The target was an archaeal ferritin, with this sequence: MKPGKKTGELMNVQVTQEFLAAYKYFGMAAYFDSQSLQGFAHWMKVQAKEELSHAMKFYEHLHDRGSTVSLGSIEKQETNFASALAAVQEALAHEQRVTILINAIAEASEQEKDYPSRNFIGWFIAEQVEEESSAYLLIEQVKMVGESKPSLLMLDRKLAKRE

The starting minibinder had this sequence: SKERREFAERTLALIAKAVKRGFISKEYVLSDVLFKLLEKYWARIENIDEGIEEMAAILEKHGLKVDPERIRRNYEERLARQ

Backbone model:
């Protein structure tokens, strides 16, 4: 059974939005590499890969439901930030915007009684809780160590261990 | 701090709303979501039991009653498997 009209449209847009999320995290990784903070860059690259897997989850759901995925354009993403704190604050702000999009899909699925999509989107609702919490923790860690390069290098070593 | 409490309030309110509307199950929240929050967000709290009580109180405030002892037992069981 195909998705509800609005639900299907929003999920299709979300495929591109998840690729955009990956692209944004790669932009942050480029920033941190330019600052010789390779642990921070690694953390962002791991996150970017997770966003790619999120895009594939939406893609596969739409395909399994008999929809043809249509890809939109992805705008340029920033690779320069005012500071390490500014970059990680943008990561949280981005995750909060994605949460809004996920909730909109959830709302459409309920209104259209698209129960397979309603069940599917539950995973993303829970995932966004984790994504926002991870970004928030990173902000708190940067605030705790401070913006000096020696202080950031201490945190950088810890972040390099993210699997 | 005030910022931490505000973030926790927002996050747990969203979870409670999602459960009440049936988007995610209470069982999934207990088995996975709360463990990840405790591991990442509350892991640095000096007293984990106080963190669990706070978490349960906020969830209940937003309409999702969860037994703090079930939260703690699940947390300890998940840690033992790691």
């Amino acid at each position: 059974m195909k998705p509800g009209k609005k639900t299907g449209e929003l999920m299709n847009v979300q495929v591109t939005q998840e690729f955009l999320a990956a692209y944004k995290y790669f932009g942050m990784a480029a920033y941190f590499d330019s600052q010789s903070l390779q642990g921070f860059a690694h953390w962002m690259k791991v996150q970017a890969k997770e966003e790619l897997s999120h895009a594939m989850k939406f893609y596969e759901h739409l395909h399994d439901r008999g929809s043809t995925v249509s890809l939109g354009s992805i705008e340029k993403q920033e690779t320069n930030f005012a500071s390490a704190l500014a970059a990680v604050q943008e990561a949280l702000a981005h995750e909060q915007r994605v949460t809004i999009l996920i909730n909109a899909i959830a709302e459409a699925s309920e209104q259209e009684k698209d129960y397979p999509s309603r069940n599917f989107i539950g995973w993303f609702i829970a995932e966004q809780v984790e994504e926002e919490s991870s970004a928030y923790l990173l902000i708190e860690q940067v605030k705790m160590v401070g913006e000096s390069k020696p202080s950031l290098l201490m945190l950088d070593r810890k972040l390099a261990k993210r699997e | 701090s005030k910022e931490r409490r505000e973030f926790a309030e927002r996050t747990l309110a969203l979870i409670a709303k999602a459960v009440k509307r049936g988007f995610i199950s209470k069982e999934y929240v207990l088995s996975d979501v709360l463990f990840k929050l405790l591991e990442k967000y509350w892991a640095r709290i000096e007293n984990i039991d106080e963190g669990i009580e706070e978490m349960a109180a906020i969830l209940e405030k937003h309409g999702l009653k969860v037994d703090p002892e079930r939260i703690r037992r699940n947390y300890e069981e998940r840690l033992a498997r790691q």

All structures and binding outcomes here were computed predictions, not laboratory measurements.

## Candidate 1: p.Ile24Ser

The first replacement, p.Ile24Ser, fell in a binder loop, where isoleucine rested against the target's Gly122. The variant was predicted to bind far less strongly than the starting design, our initial baseline. No reliable pose emerged. Glycine leaves room for a neighbor's side chain, and serine was probably too small and polar to fill it.

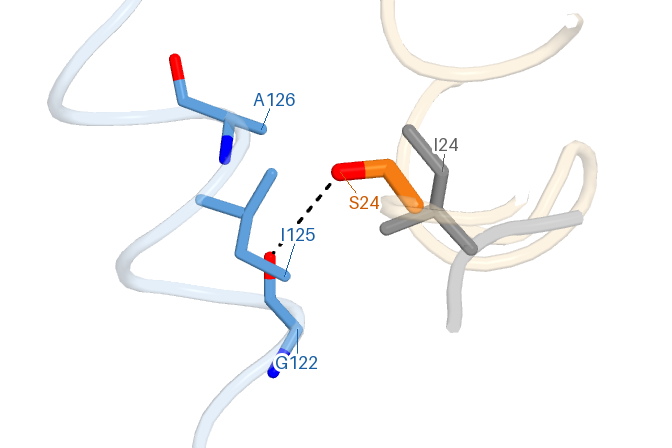
Replacement p.Ile24Ser near target Gly122, Ile125 and Ala126, with the old side chain gray, the new orange and target residues blue. In every panel, a dashed line is a polar contact in that particular model; the text counts only contacts that most of the models share.

## Candidate 2: p.Arg21Ala

In the binder's first helix, p.Arg21Ala removed an arginine that formed salt bridges with target Glu107 and Glu110, plus a backbone hydrogen bond with Arg118. The predicted verdict was unfavorable. The binder could not be placed with confidence, perhaps because alanine offered those glutamates no opposite charge.

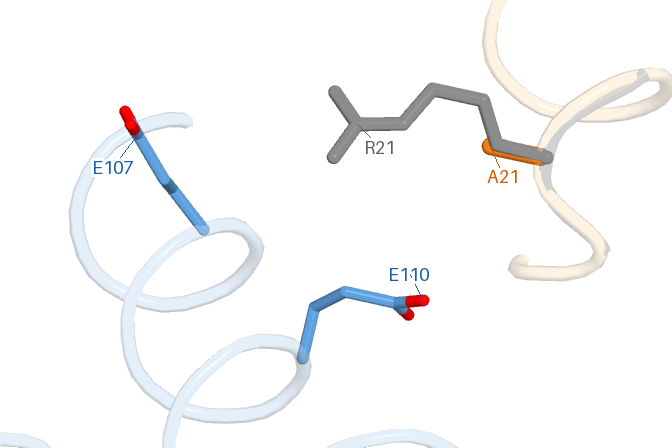
Replacement p.Arg21Ala beside target Glu107 and Glu110.

## Candidate 3: p.Arg21Leu

Next, p.Arg21Leu exchanged the same salt-bridging arginine for a sizable hydrophobic residue. The short version: likely worse binding. Again the pose was uncertain. Bulk apparently could not stand in for positive charge, and Arg21 stayed.

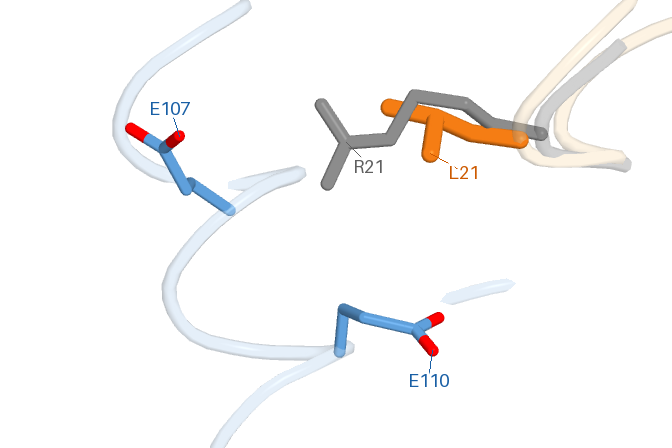
Replacement p.Arg21Leu beside target Glu107 and Glu110.

## Candidate 4: p.Arg10Ala, p.Lys40Arg, p.Tyr41Arg

Here p.Arg10Ala removed the first helix's salt bridge to target Glu132. In the second helix, p.Lys40Arg changed a lysine bonded to target Glu130 and Ser134, and p.Tyr41Arg changed a ring lying against target Tyr136. Upon these replacements, the modelled complex formed far less readily. There was no dependable pose to inspect, and no single replacement could be blamed.

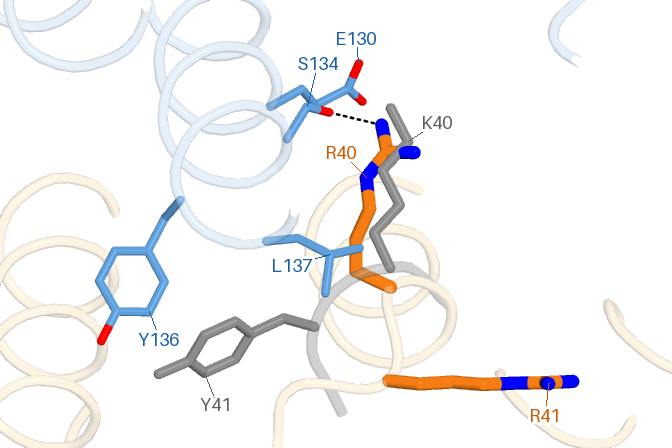
Replacements p.Lys40Arg and p.Tyr41Arg with target Glu130, Ser134, Tyr136 and Leu137.

## Candidate 5: p.Thr11Gln

Back in the first helix, p.Thr11Gln lengthened a side chain touching target Val129. Carrying it, the predicted complex appeared more stable, and this became the baseline. Glutamine kept that contact and hydrogen-bonded to Val129's backbone, so its longer reach probably helped. Elsewhere, binder Glu3 lost its salt bridge to target Lys143, and binder Tyr28 left target Ala126.

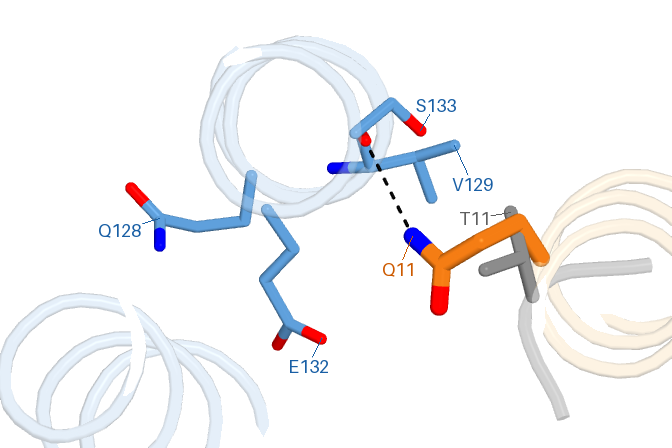
Replacement p.Thr11Gln among target Gln128, Val129, Glu132 and Ser133.

## Candidate 6: p.Leu37Lys

The second helix also met target Val129, through the leucine changed in p.Leu37Lys. Incorporating lysine was predicted to reduce affinity sharply. It hydrogen-bonded to target Ser133 but gave up Val129, and binder Gln11 lost its bond to that valine's backbone. A charged group was probably a poor trade for hydrophobic cover.

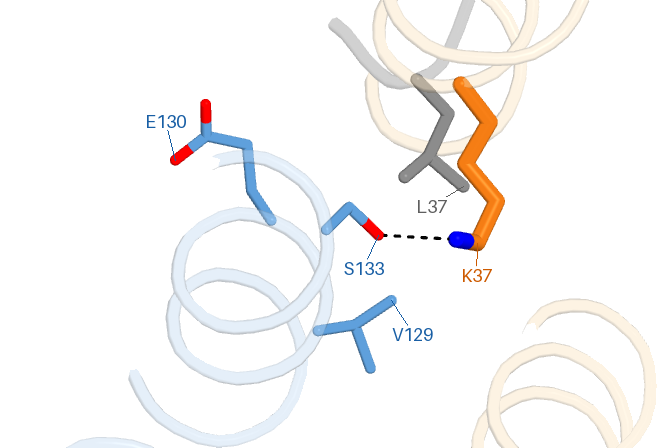
Replacement p.Leu37Lys near target Val129, Glu130 and Ser133.

## Candidate 7: p.Phe23Tyr

In the binder's loop, p.Phe23Tyr added a hydroxyl to a ring nestled among target Ala106, Glu110, Arg118, Ile121 and Ile125. The variant was predicted to bind less strongly than the baseline. Tyrosine made hydrogen bonds to Glu110 and the Ala106 backbone, but these may not have repaid the cost of taking its hydroxyl out of water.

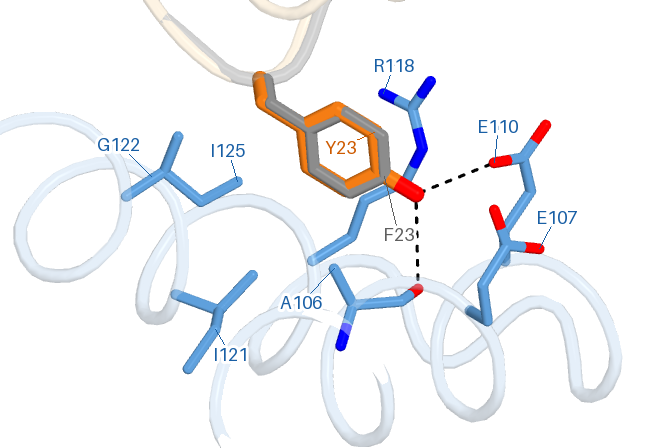
Replacement p.Phe23Tyr among target Ala106, Glu110, Arg118, Ile121 and Ile125.

## Candidate 8: p.Gln11Met

With p.Gln11Met, a nonpolar residue of similar length replaced the glutamine bonded to target Val129's backbone. The computed verdict was neutral, and glutamine stayed. Methionine lay against target Val129 and Glu132 without that hydrogen bond, suggesting that reach mattered more than the bond itself.

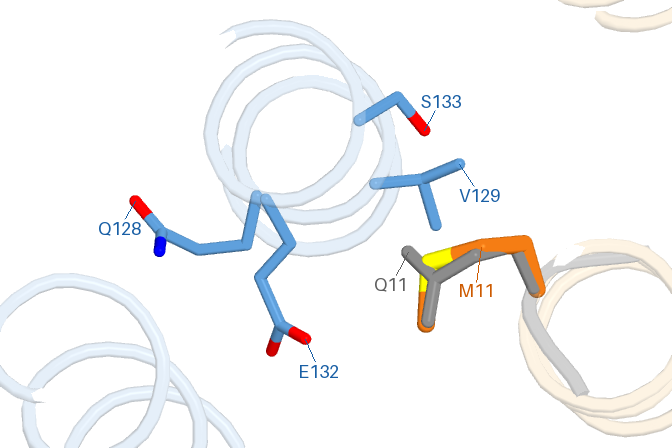
Replacement p.Gln11Met among target Gln128, Val129, Glu132 and Ser133.

## Candidate 9: p.Arg4Val, p.Leu14Val, p.Asn47Asp

This candidate combined p.Arg4Val and p.Leu14Val in the first helix with p.Asn47Asp in a loop. Binder Arg4 had met target Tyr136 through packing and a backbone hydrogen bond, Leu14 had only grazed target Val129, and Asn47 had no lasting contact. In short: likely better binding, and all three entered the baseline.

Val4 now reached target Glu140, Val14 settled against target Val129, and Asp47 still had no steady partner. Snugger packing may have helped, but no replacement was tested alone.

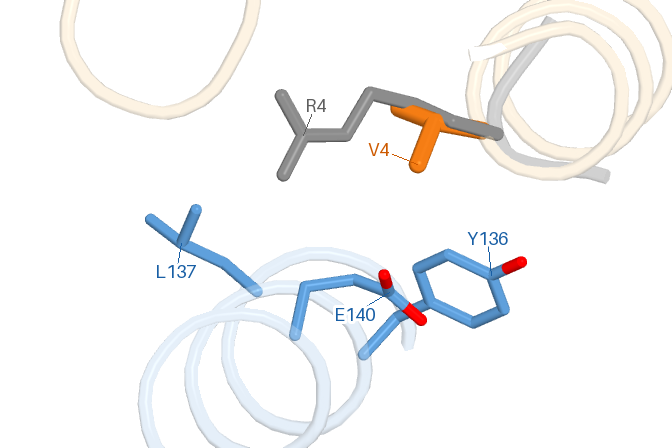
Replacement p.Arg4Val near target Tyr136, Leu137 and Glu140.

## Candidate 10: p.Phe7Leu, p.Phe23Leu, p.Arg44Ser

Here p.Phe7Leu took a first-helix ring away from target Glu132, Ser133 and Tyr136, and p.Phe23Leu took the loop's ring from the pocket around target Ile121. Alongside them, p.Arg44Ser shortened a loop residue touching target Leu137. The modelled complex formed far less readily, with no convincing pose. Lost aromatic packing was a plausible cause, though the effects could not be separated.

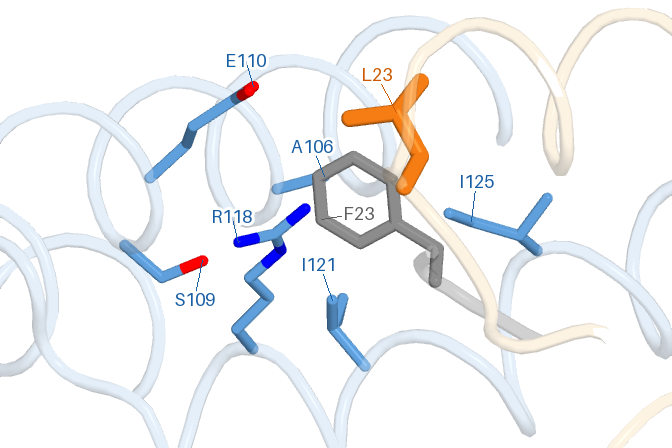
Replacement p.Phe23Leu among target Ala106, Glu110, Arg118, Ile121 and Ile125.

## Candidate 11: p.Ile24Leu

The replacement p.Ile24Leu moved a branch on the loop side chain that now touched target Gly122 and Ala126. Carrying it, the predicted complex appeared far more stable and became the baseline.

Leucine kept the same partners, but other contacts shifted. Binder Gln11 switched its hydrogen bond to target Glu132, Lys40 reached target Leu137, and Tyr41 bonded to target Ser133, which binder Phe7 left. Leucine's shape may have let the helices seat better.

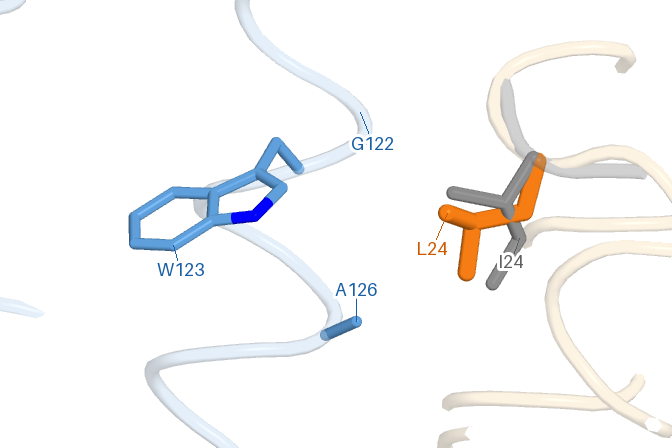
Replacement p.Ile24Leu beside target Gly122, Trp123 and Ala126.

## Candidate 12: p.Phe7Ile

With p.Phe7Ile, a branched side chain replaced the ring lying against target Glu132 and Tyr136. Incorporating it was expected to reduce affinity greatly. Isoleucine held only Tyr136, and binder Glu3 and Val4 lost their hold nearby, although Tyr28 gained a hydrogen bond to target Trp123. The broad ring probably anchored this end of the helix.

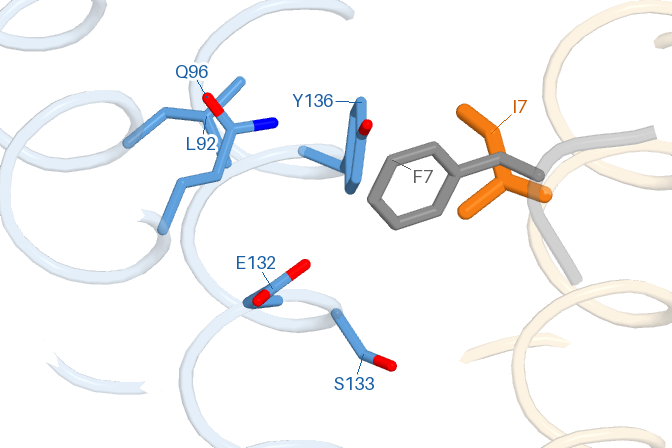
Replacement p.Phe7Ile near target Glu132, Ser133 and Tyr136.

## Candidate 13: p.Phe7Tyr

Then p.Phe7Tyr put a hydroxyl on that same ring beside target Glu132 and Tyr136. The variant was predicted to bind about as strongly as the baseline, so phenylalanine stayed. Tyrosine retained Tyr136 and hydrogen-bonded to Glu132, while binder Ile15 left target Ala126. The ring seemed to be what counted.

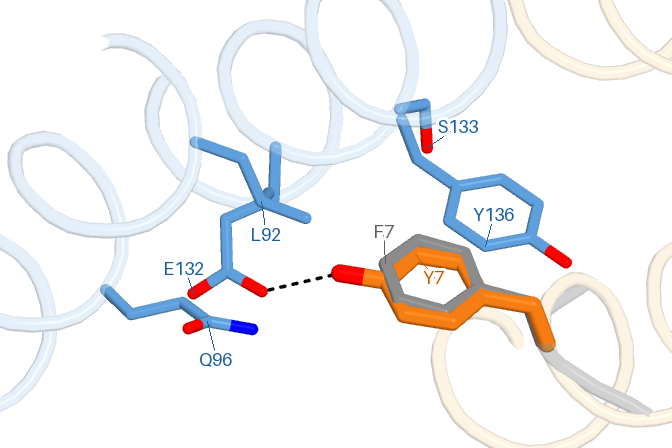
Replacement p.Phe7Tyr near target Glu132, Ser133 and Tyr136.

## Candidate 14: p.Leu24Met

In the loop, p.Leu24Met put an unbranched chain where leucine covered target Gly122 and Ala126. The predicted verdict was strongly unfavorable. Methionine kept Ala126 but traded Gly122 for target Ile125. Binder Lys36 lost its salt bridge to target Glu130, and Lys40 its bond to target Ser134. Hydrophobicity without leucine's shape was apparently not enough.

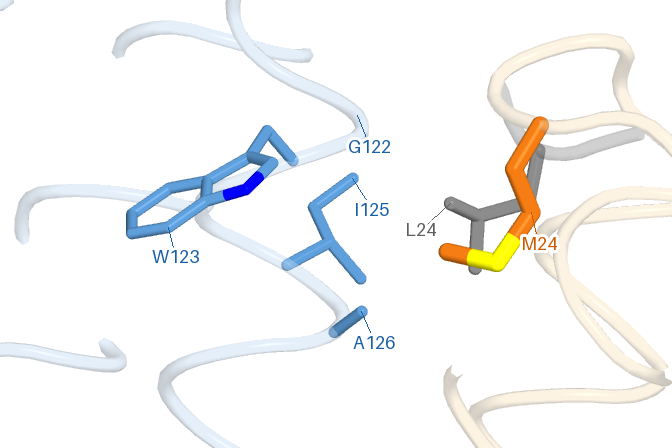
Replacement p.Leu24Met beside target Gly122, Trp123, Ile125 and Ala126.

## Candidate 15: p.Gln11Asn

The replacement p.Gln11Asn shortened the first-helix side chain that touched target Val129 and hydrogen-bonded to Glu132. The short version: likely much worse binding. Asparagine still met Val129 but bonded to target Ser133 instead. Considered alongside threonine and methionine, this pointed to a need for length.

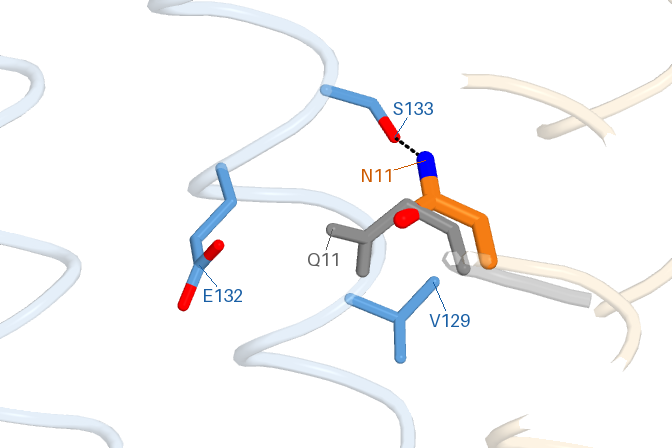
Replacement p.Gln11Asn near target Val129, Glu132 and Ser133.

## What the predictions favored

Candidate 11 was the overall best, predicted to bind far better than the start. It carried p.Arg4Val, p.Thr11Gln, p.Leu14Val, p.Ile24Leu and p.Asn47Asp.

Its sequence was: SKEVREFAERQLAVIAKAVKRGFLSKEYVLSDVLFKLLEKYWARIEDIDEGIEEMAAILEKHGLKVDPERIRRNYEERLARQ

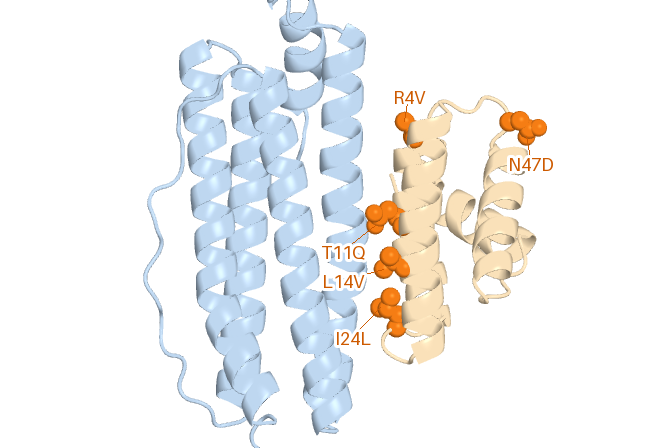
The final complex, with the target pale blue, the binder pale orange and side chains differing from the start as orange spheres.

In and beside the binder's loop, the predictions favored a positive Arg21 facing target Glu107 and Glu110, a plain phenyl ring at 23 against target Ile121 and Ile125, and leucine at 24 over target Gly122 and Ala126.

Along the helices, they favored an aromatic ring at 7 against target Tyr136, with a long glutamine or methionine at 11 and a hydrophobic Leu37 around target Val129. Binder Lys36 and Lys40 paired with target Glu130, and Val4 and Val14 added packing, though none of these was tested alone.

The predictions argued against neutralizing position 21, charging 37, shortening 11, removing the ring at 7, or putting serine or methionine at 24. A new hydrogen bond alone, as with tyrosine at 23, did not promise better predicted binding.